User: A binder for this site faces a mixed surface: strands lined with acids and threonines, beside a greasy patch that water would rather not touch. How does one protein satisfy both? The target is the DUF1934 domain-containing protein from Candidatus Faeciplasma, and the binder is an 82-residue minibinder.
Target sequence: MRDAIISIKSIQTSGEETDTTEIITEGQYVIVSFDGSLLIRYNETEATGYDGSTTTVNVIDGKWLKMIRTGSSEAELLVELDKKNYCHYNTPFGSLTMGVSAEKVEASYSDEGAHVLAEYIIDVNSLLVGKYSLKIDVRPV
Starting binder sequence: RVIVRRKRKGGERLKNILEALKLFRKVMKEPDEEDKEELKKRLKNLSPKEVYEVIVYYAFEPGIAENIDDDLDEQEIEVEKQ

Here is the predicted structure of the unmutated complex.
């Protein structure tokens, strides 16, 4: 994998409310020769809220984005065009099923870096929770 | 070095969600019966949609930093990796 500066910008919209977060951190990326996908990896910190975890993003332009957090905090998100995905999440109060509906999965990448944009909607029990935009920019060092 | 920037446009509803989120993260990190009961009380004061917003924030929202002041509309934090 190649060393890079990773910029992650997340926008959550619920009604008229918005919450925008941008993280700039060190990480790595590679273009996976097996399937031609982009793989991005960075360690979380106290500043990102998931210290002791590693986040991996894997994406194919026009198809899907998968985000996996492992370590002290575990999570998995799959944003797939033309297919609604469901994930199950356990809480102290029981299990929930979250529906993820992709609106956009775009990626361009080369030896000069990468740009990723995913837009998606999350619902729980068919109740719309919000709209989300995830933008990731990768600049090799 | 890690830079976190946050920009928020919202009111009391979003503040209540983020306060519940703070307690939710505490319970998930260090389970305690008093904290669990307090979290349950806070969640009862939220609508079902708002409870789901808390859970989605916890599970999937990248870059929710514990050191971010939820009362500020705009802020930036820089942290050296050690």
């Amino acid at each position: 994998m190649r060393d890079a500066i990773i910029s992650i910008k997340s926008i959550q919209t619920s009604g008229e409310e918005t919450d925008t977060t941008e993280i700039i951190t060190e990480g790595q990326y590679v273009i996976v020769s097996f399937d031609g996908s982009l793989l991005i990896r960075y360690n979380e910190t106290e500043a990102t809220g998931y210290d002791g975890s590693t986040t991996t993003v894997n994406v194919i332009d026009g198809k899907w984005l998968k985000m996996i957090r492992t370590g002290s905090s575990e999570a998995e998100l799959l944003v797939e065009l033309d297919k609604k995905n469901y994930c199950h999440y356990n809480t102290p109060f029981g299990s929930l099923t979250m529906g993820v509906s992709a609106e956009k999965v775009e990626a361009s990448y080369s030896d000069e870096g990468a740009h990723v944009l995913a837009e998606y909607i999350i619902d729980v029990n068919s109740l719309l929770v919000g709209k989300y935009s995830l933008k990731i920019d990768v600049r090799p060092v | 070095r890690v830079i976190v920037r946050r920009k928020r446009k919202g009111g009391e509803r979003l503040k209540n969600i983020l306060e519940a989120l703070k307690l939710f993260r505490k319970v998930m990190k260090e389970p305690d019966e008093e904290d669990k009961e307090e979290l349950k009380k806070r969640l009862k004061n939220l609508s079902p949609k708002e409870v789901y917003e808390v859970i989605v924030y916890y599970a999937f929202e990248p870059g929710i930093a514990e050191n971010i002041d939820d009362d500020l509309d705009e802020q930036e934090i820089e942290v050296e990796k050690q």

Reply: Everything here, structures and binding effects alike, is computed, not measured in a laboratory. In the starting model, the binder's first strand pairs backbone to backbone with the target strand around Thr18 to Ile24, and its arginines and lysines face acids such as Glu17, Asp19 and Glu22. The binder's third helix covers the target's greasy patch, including Leu96, Met98 and Leu127. Each design changes the current baseline, and a mutation joins that baseline only if the calculation favors it.

User: Start on the third helix, with Ile55Gln. What does the isoleucine do there?

Reply: Ile55 rests against the target's Tyr89, Thr91, Leu96 and Met98. The mutation is neither favored nor disfavored by the calculation, so the baseline stands. Gln55 keeps contact with Leu96 and gains a hydrogen bond to Thr91. That bond may offset the lost greasy contact.

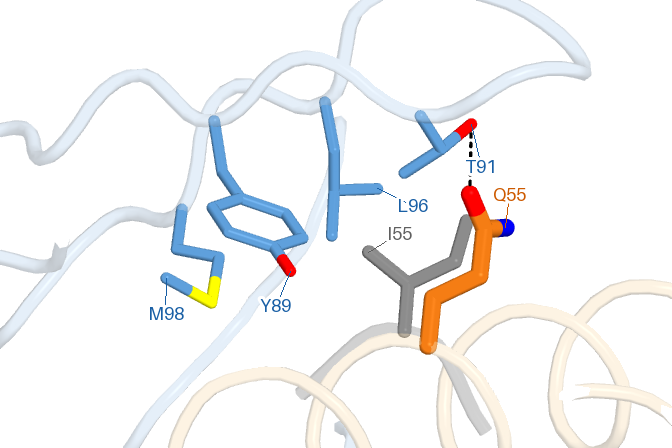
Close-up of Ile55Gln, with the old side chain gray, the new one orange and the target's Tyr89, Thr91, Leu96 and Met98 blue. Here and below, any dashes link polar atoms that lie close in one sampled model; the text goes by what most predictions agree on, which may be fewer bonds.

User: Next, Ile64Pro, in a binder loop. Does the backbone matter there?

Reply: Ile64 shares a backbone-to-backbone hydrogen bond with the target's Thr48. Again the calculation sees no real difference, and the baseline is unchanged. The bond is gone, but Pro64 rests against Ala47, Thr48 and Gly49, and the binder's Arg25 now bonds to Tyr50. The new contacts may make up for the old one.

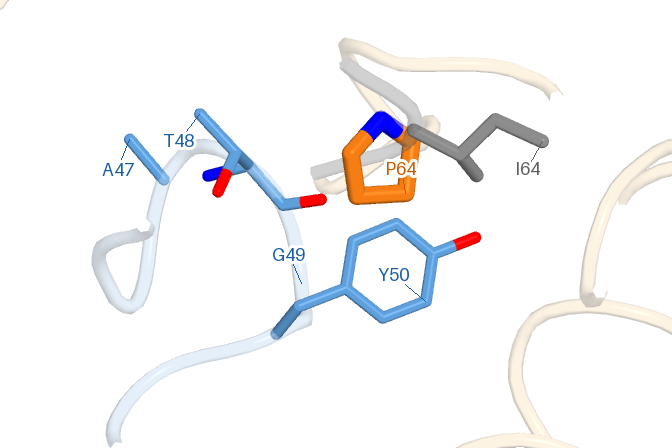
Close-up of Ile64Pro beside the target's Ala47, Thr48, Gly49 and Tyr50.

User: What about Arg25Asp, a charge reversal on the first helix?

Reply: The side chain of Arg25 hydrogen-bonds to the backbone of the target's Gly49. Reversing its charge leaves the design level with the baseline, which is kept. Asp25 only grazes Gly49, while the binder's Lys29 picks up a bond to that same backbone. The arginine's bond is probably worth little, or is replaced by the lysine's.

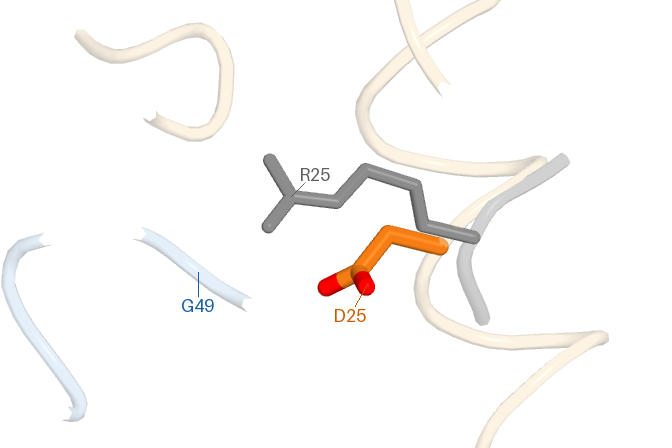
Close-up of Arg25Asp near the target's Gly49.

User: And Glu66Pro, in the loop after the third helix?

Reply: Glu66 has no steady contact with the target. The calculation neither favors nor disfavors the swap, and the baseline remains. Pro66 makes no steady contact either, although the binder's Pro62 loses its touch on Ser10. A position facing no partner plausibly has little influence.

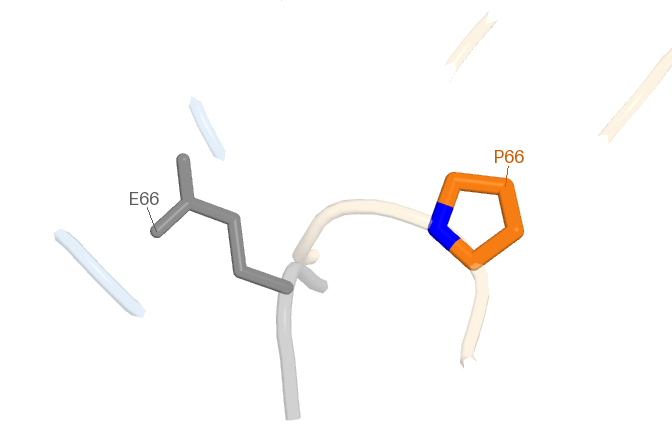
Close-up of Glu66Pro, where no target residue is close enough to be drawn.

User: Glu53Val puts a greasy residue on the third helix. What does it replace?

Reply: Glu53 hydrogen-bonds to the target's Ser14 and lies against Val129. The mutation is disfavored by the calculation, so the glutamate stays. The model gives no reliable placement for this design, so new contacts can't be read. Valine's side chain cannot hydrogen-bond to Ser14, which is a likely part of the cost.

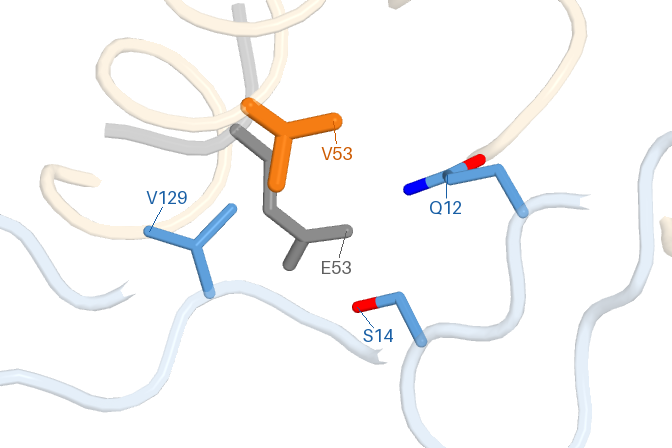
Close-up of Glu53Val with the target's Gln12, Ser14 and Val129.

User: On the first strand, consider Lys7Glu. Can the strand pairing carry a reversed charge?

Reply: Lys7 pairs through its backbone with the target's Thr20. The calculation disfavors the glutamate, and the lysine stays in the baseline. Yet the backbone pairing survives, and the binder's Phe24, Lys49 and Phe60 even gain contacts with Phe93, Val129 and Ala75. The likely problem is charge: this target strand already carries Asp19 and Glu22, which should repel another acid.

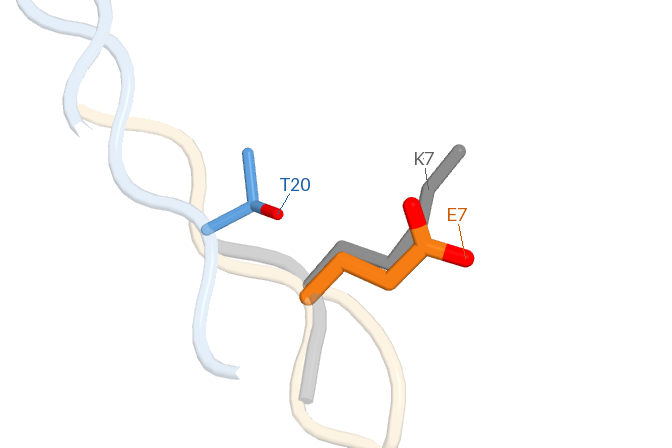
Close-up of Lys7Glu at the target's Thr20.

User: Val2Ala trims a side chain at the start of that strand. What does the valine touch?

Reply: It sits against the target's Thr25, Thr45 and Ala47. Trimming it is disfavored by the calculation, and Val2 is retained. No trustworthy pose comes with this design, so its contacts stay unknown. Alanine simply has less greasy surface to offer, which may be the reason.

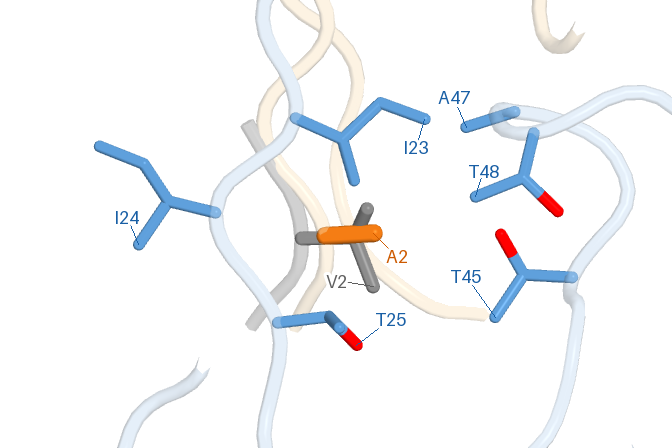
Close-up of Val2Ala among the target's Ile23, Ile24, Thr25, Thr45, Ala47 and Thr48.

User: Arg13Gln, on the first helix, removes a charge but keeps a polar group. Is that enough?

Reply: Arg13 hydrogen-bonds to the target's Ser14 and forms a salt bridge with Glu17. The calculation disfavors glutamine here, so the arginine remains. The modelled placement is too uncertain to interpret. Still, neutral glutamine cannot form a salt bridge with Glu17, and that loss is a reasonable explanation.

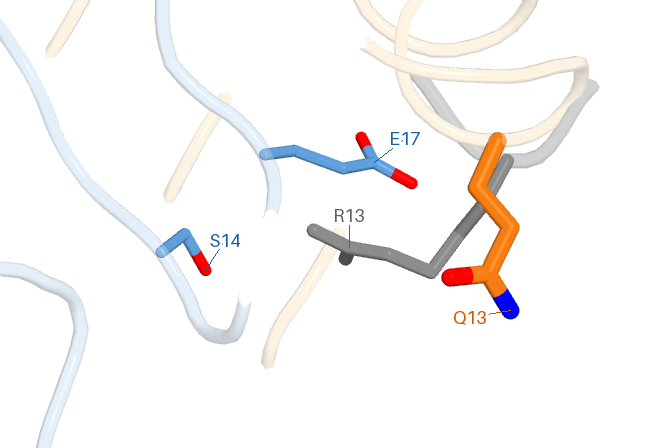
Close-up of Arg13Gln with the target's Ser14 and Glu17.

User: Back on the first strand, how does Val4Ala fare?

Reply: Val4 rests against the target's Ala47. The smaller residue is disfavored by the calculation, and the baseline keeps its valine. Ala4 has only faint contact with Glu22, Ile23 and Ala47. Elsewhere the binder's Val56 loses Met98, while Lys49 gains Val129. Lost greasy contact at position 4 is the likeliest cause.

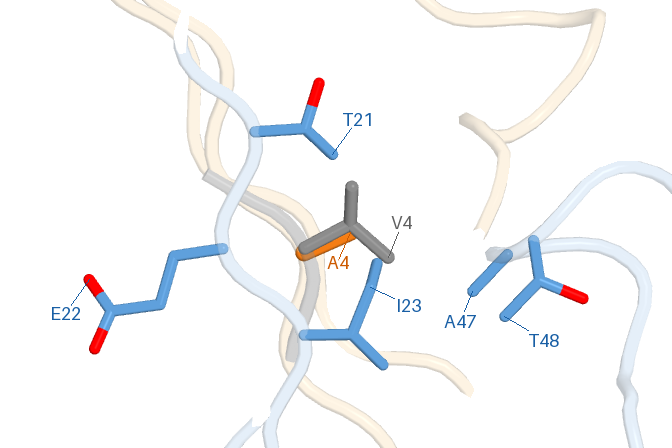
Close-up of Val4Ala near the target's Thr21, Glu22, Ile23, Ala47 and Thr48.

User: Position 25 again, now as Arg25Asn: polar but uncharged. Does that differ from aspartate?

Reply: The arginine being replaced is the one bonded to the backbone of the target's Gly49. As with aspartate, the calculation puts the design on a par with the baseline, which does not change. Asn25 just brushes Gly49, and small contacts appear elsewhere, such as the binder's Ile64 against Tyr50. Across both variants, the arginine's bond seems dispensable.

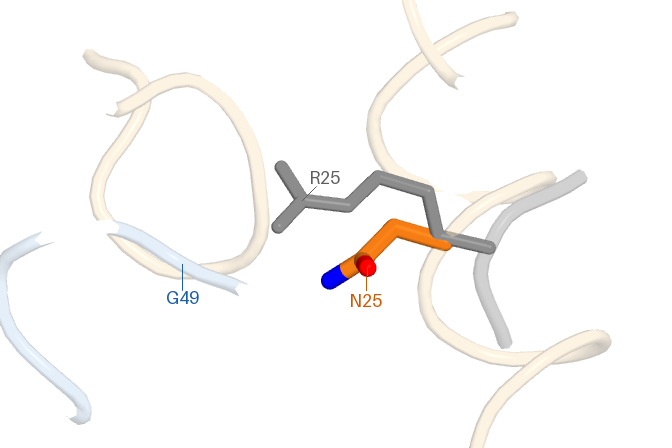
Close-up of Arg25Asn near the target's Gly49.

User: And Ile64Leu, which keeps the loop residue greasy?

Reply: Ile64 offers its backbone bond to the target's Thr48. The leucine is neither favored nor disfavored by the calculation, so isoleucine stays. The bond is no longer seen, and Leu64 makes only light contact with Ala47, Thr48 and Gly49. Since proline also holds level, that single bond probably contributes little.

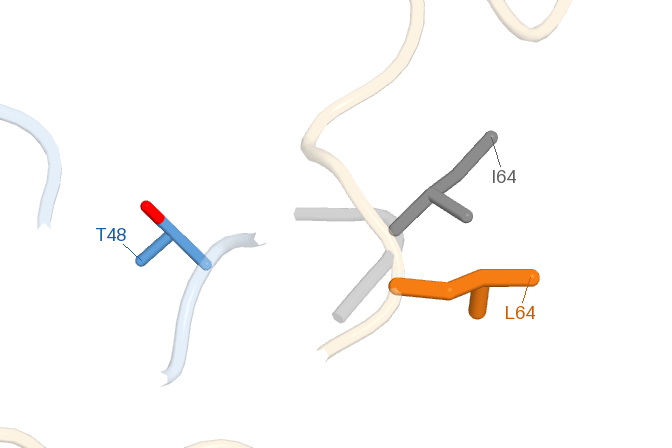
Close-up of Ile64Leu at the target's Thr48.

User: Val4Ile goes the other way from alanine, adding bulk on the strand. What happens?

Reply: The valine's partner is the target's Ala47. This mutation is favored by the calculation, and Ile4 enters the baseline. Ile4 still covers Ala47, while the binder's Arg13 gains contact with Glu17 and Phe60 with Ala75. More greasy surface probably helps here, in keeping with the alanine result.

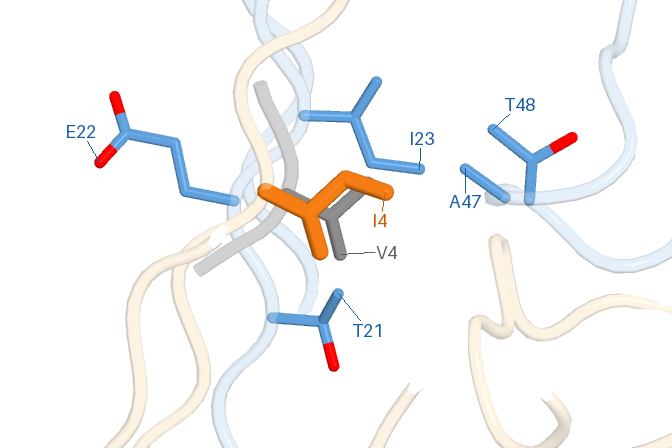
Close-up of Val4Ile near the target's Thr21, Glu22, Ile23, Ala47 and Thr48.

User: With Ile4 in place, take Ala59Leu on the third helix. What is around the alanine?

Reply: Its backbone hydrogen-bonds to the target's Arg69, and its side chain touches Tyr89. The calculation favors leucine, so Leu59 joins Ile4 in the baseline. Both original contacts persist. The binder's Gly63 also pairs with Thr48, though Phe24 loses Pro92. A larger greasy side chain beside aromatic Tyr89 is a plausible source of the gain.

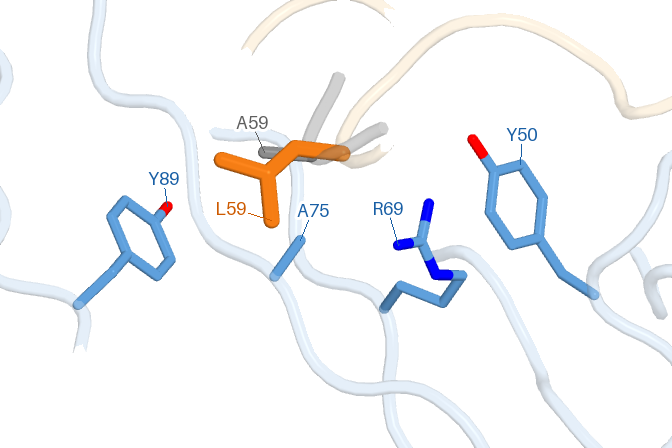
Close-up of Ala59Leu with the target's Tyr50, Arg69, Ala75 and Tyr89.

User: Now Pro62Lys, a positive charge in the loop. Are there acids within reach?

Reply: In this baseline, Pro62 sits against the target's Thr21, Ile23 and Thr48. Lysine comes out even in the calculation, and the proline is kept. Lys62 does reach an acid, forming a salt bridge with Glu44 and a hydrogen bond to Tyr42, but it also lies near positively charged Arg69. Attraction and repulsion may roughly cancel.

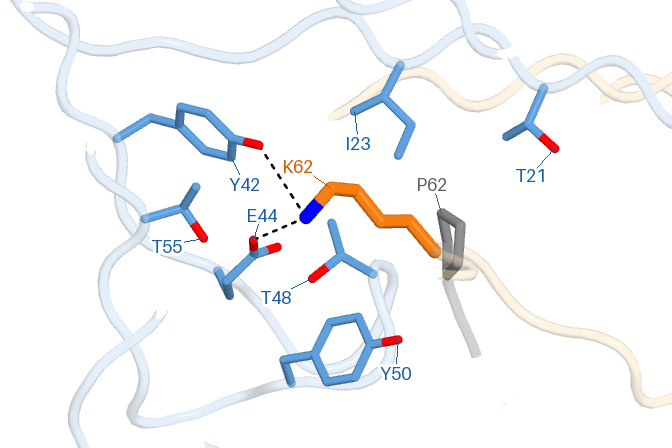
Close-up of Pro62Lys among the target's Thr21, Ile23, Tyr42, Glu44, Thr48, Tyr50 and Thr55.

User: Leu18Phe adds an aromatic ring on the first helix. Does it find a partner?

Reply: Leu18 has only marginal contact with the target's Asp19. The mutation is neither favored nor disfavored by the calculation, and the baseline holds. Phe18 meets Asp19 just as lightly, and the binder's Arg13 loses its bond to Ser14. An aromatic ring has little to gain beside a lone acid.

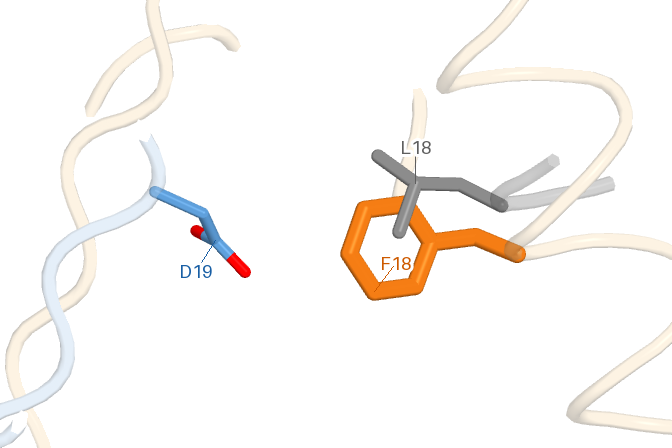
Close-up of Leu18Phe near the target's Asp19.

User: Glu53Phe returns to the third helix with something much larger than valine. Can size compensate?

Reply: Glu53 now rests against the target's Val129. The mutation is strongly disfavored by the calculation, so Glu53 stays. Phe53 actually touches more, meeting Gln12, Ser14 and Val129, but the binder's Ile4, Arg8 and Arg13 lose contacts with Thr48, Asp19 and Ser14. A bulky greasy ring probably suits these polar neighbors poorly.

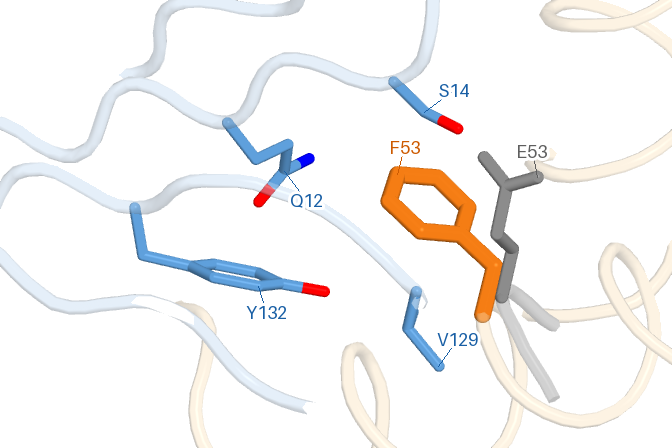
Close-up of Glu53Phe with the target's Gln12, Ser14, Val129 and Tyr132.

User: Then Ala65Thr, in the loop. Does the alanine do anything?

Reply: It has no steady contact with the target. Even so, threonine is favored by the calculation, and Thr65 joins the baseline. It lightly touches Glu46, Ala47, Thr48 and Gly49. On the binder's strand, Ile4 trades Thr48 for Ile23, and the salt bridge to Asp19 passes from Arg8 to Arg6. Threonine's extra size may help, but contacts this faint don't fully explain the gain.

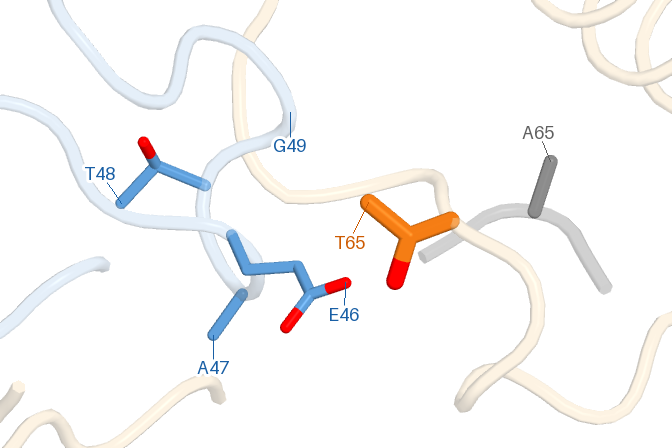
Close-up of Ala65Thr near the target's Glu46, Ala47, Thr48 and Gly49.

User: What about Ile3Glu, on the first strand?

Reply: Ile3 pairs through its backbone with the target's Ile24 and also rests against that residue. Glutamate is disfavored by the calculation, so the isoleucine stays. The backbone pairing survives, but the contact with Ile24's side chain goes, as does the salt bridge between the binder's Arg5 and Glu22. A charged group is a poor match for greasy Ile24.

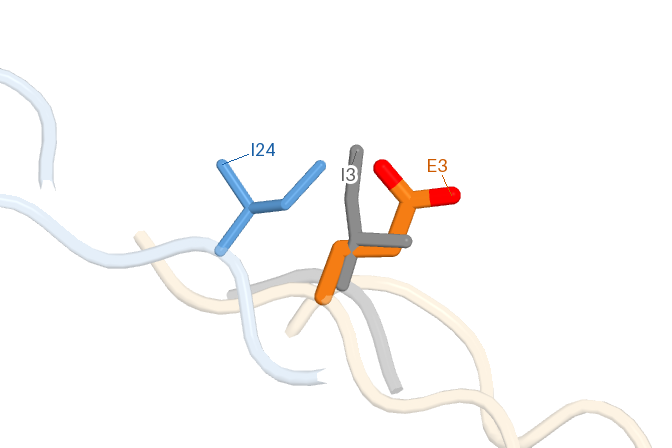
Close-up of Ile3Glu at the target's Ile24.

User: Which design stands as the overall best?

Reply: The one carrying Val4Ile, Ala59Leu and Ala65Thr, which is strongly favored over the start by the calculation. Whether it really binds is unknown.
Final binder sequence: RVIIRRKRKGGERLKNILEALKLFRKVMKEPDEEDKEELKKRLKNLSPKEVYEVIVYYLFEPGITENIDDDLDEQEIEVEKQ

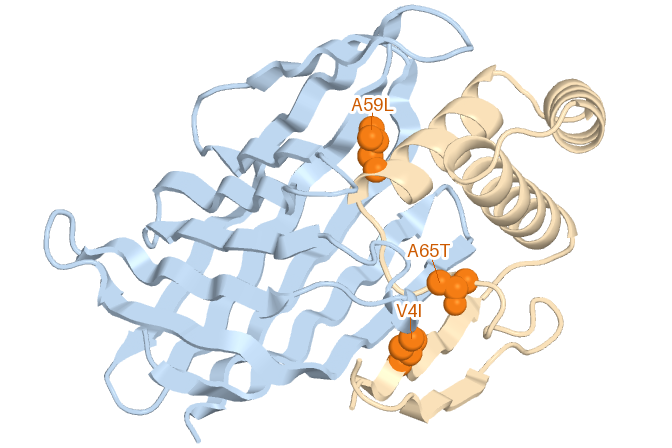
The whole final complex, with the target pale blue, the binder pale orange and the side chains that differ from the start shown as orange spheres.

User: So what does this target want from a binder?

Reply: The predictions favor a first strand that pairs with the target's Thr18 to Ile24 and carries two kinds of side chain. Greasy ones suit positions 2, 3 and 4: valine beats alanine at 2, isoleucine beats glutamate at 3, and at 4 isoleucine beats valine, which beats alanine. Positive ones suit the acidic stretch: lysine at 7 beats glutamate, and arginine at 13, on the first helix, beats glutamine.

On the third helix, leucine is preferred to alanine at 59, beside Tyr89, while position 53 calls for glutamate over valine or phenylalanine. In the loop, threonine is preferred at 65, for reasons that remain unclear. Positions 18, 25, 55, 62, 64 and 66 tolerate the changes tried.

The things to avoid, then, are an acid at position 3 or 7, trimmed greasy residues at 2 and 4, and a greasy side chain at 53. Intact backbone pairing is no guarantee: both strand glutamates keep it and are still disfavored.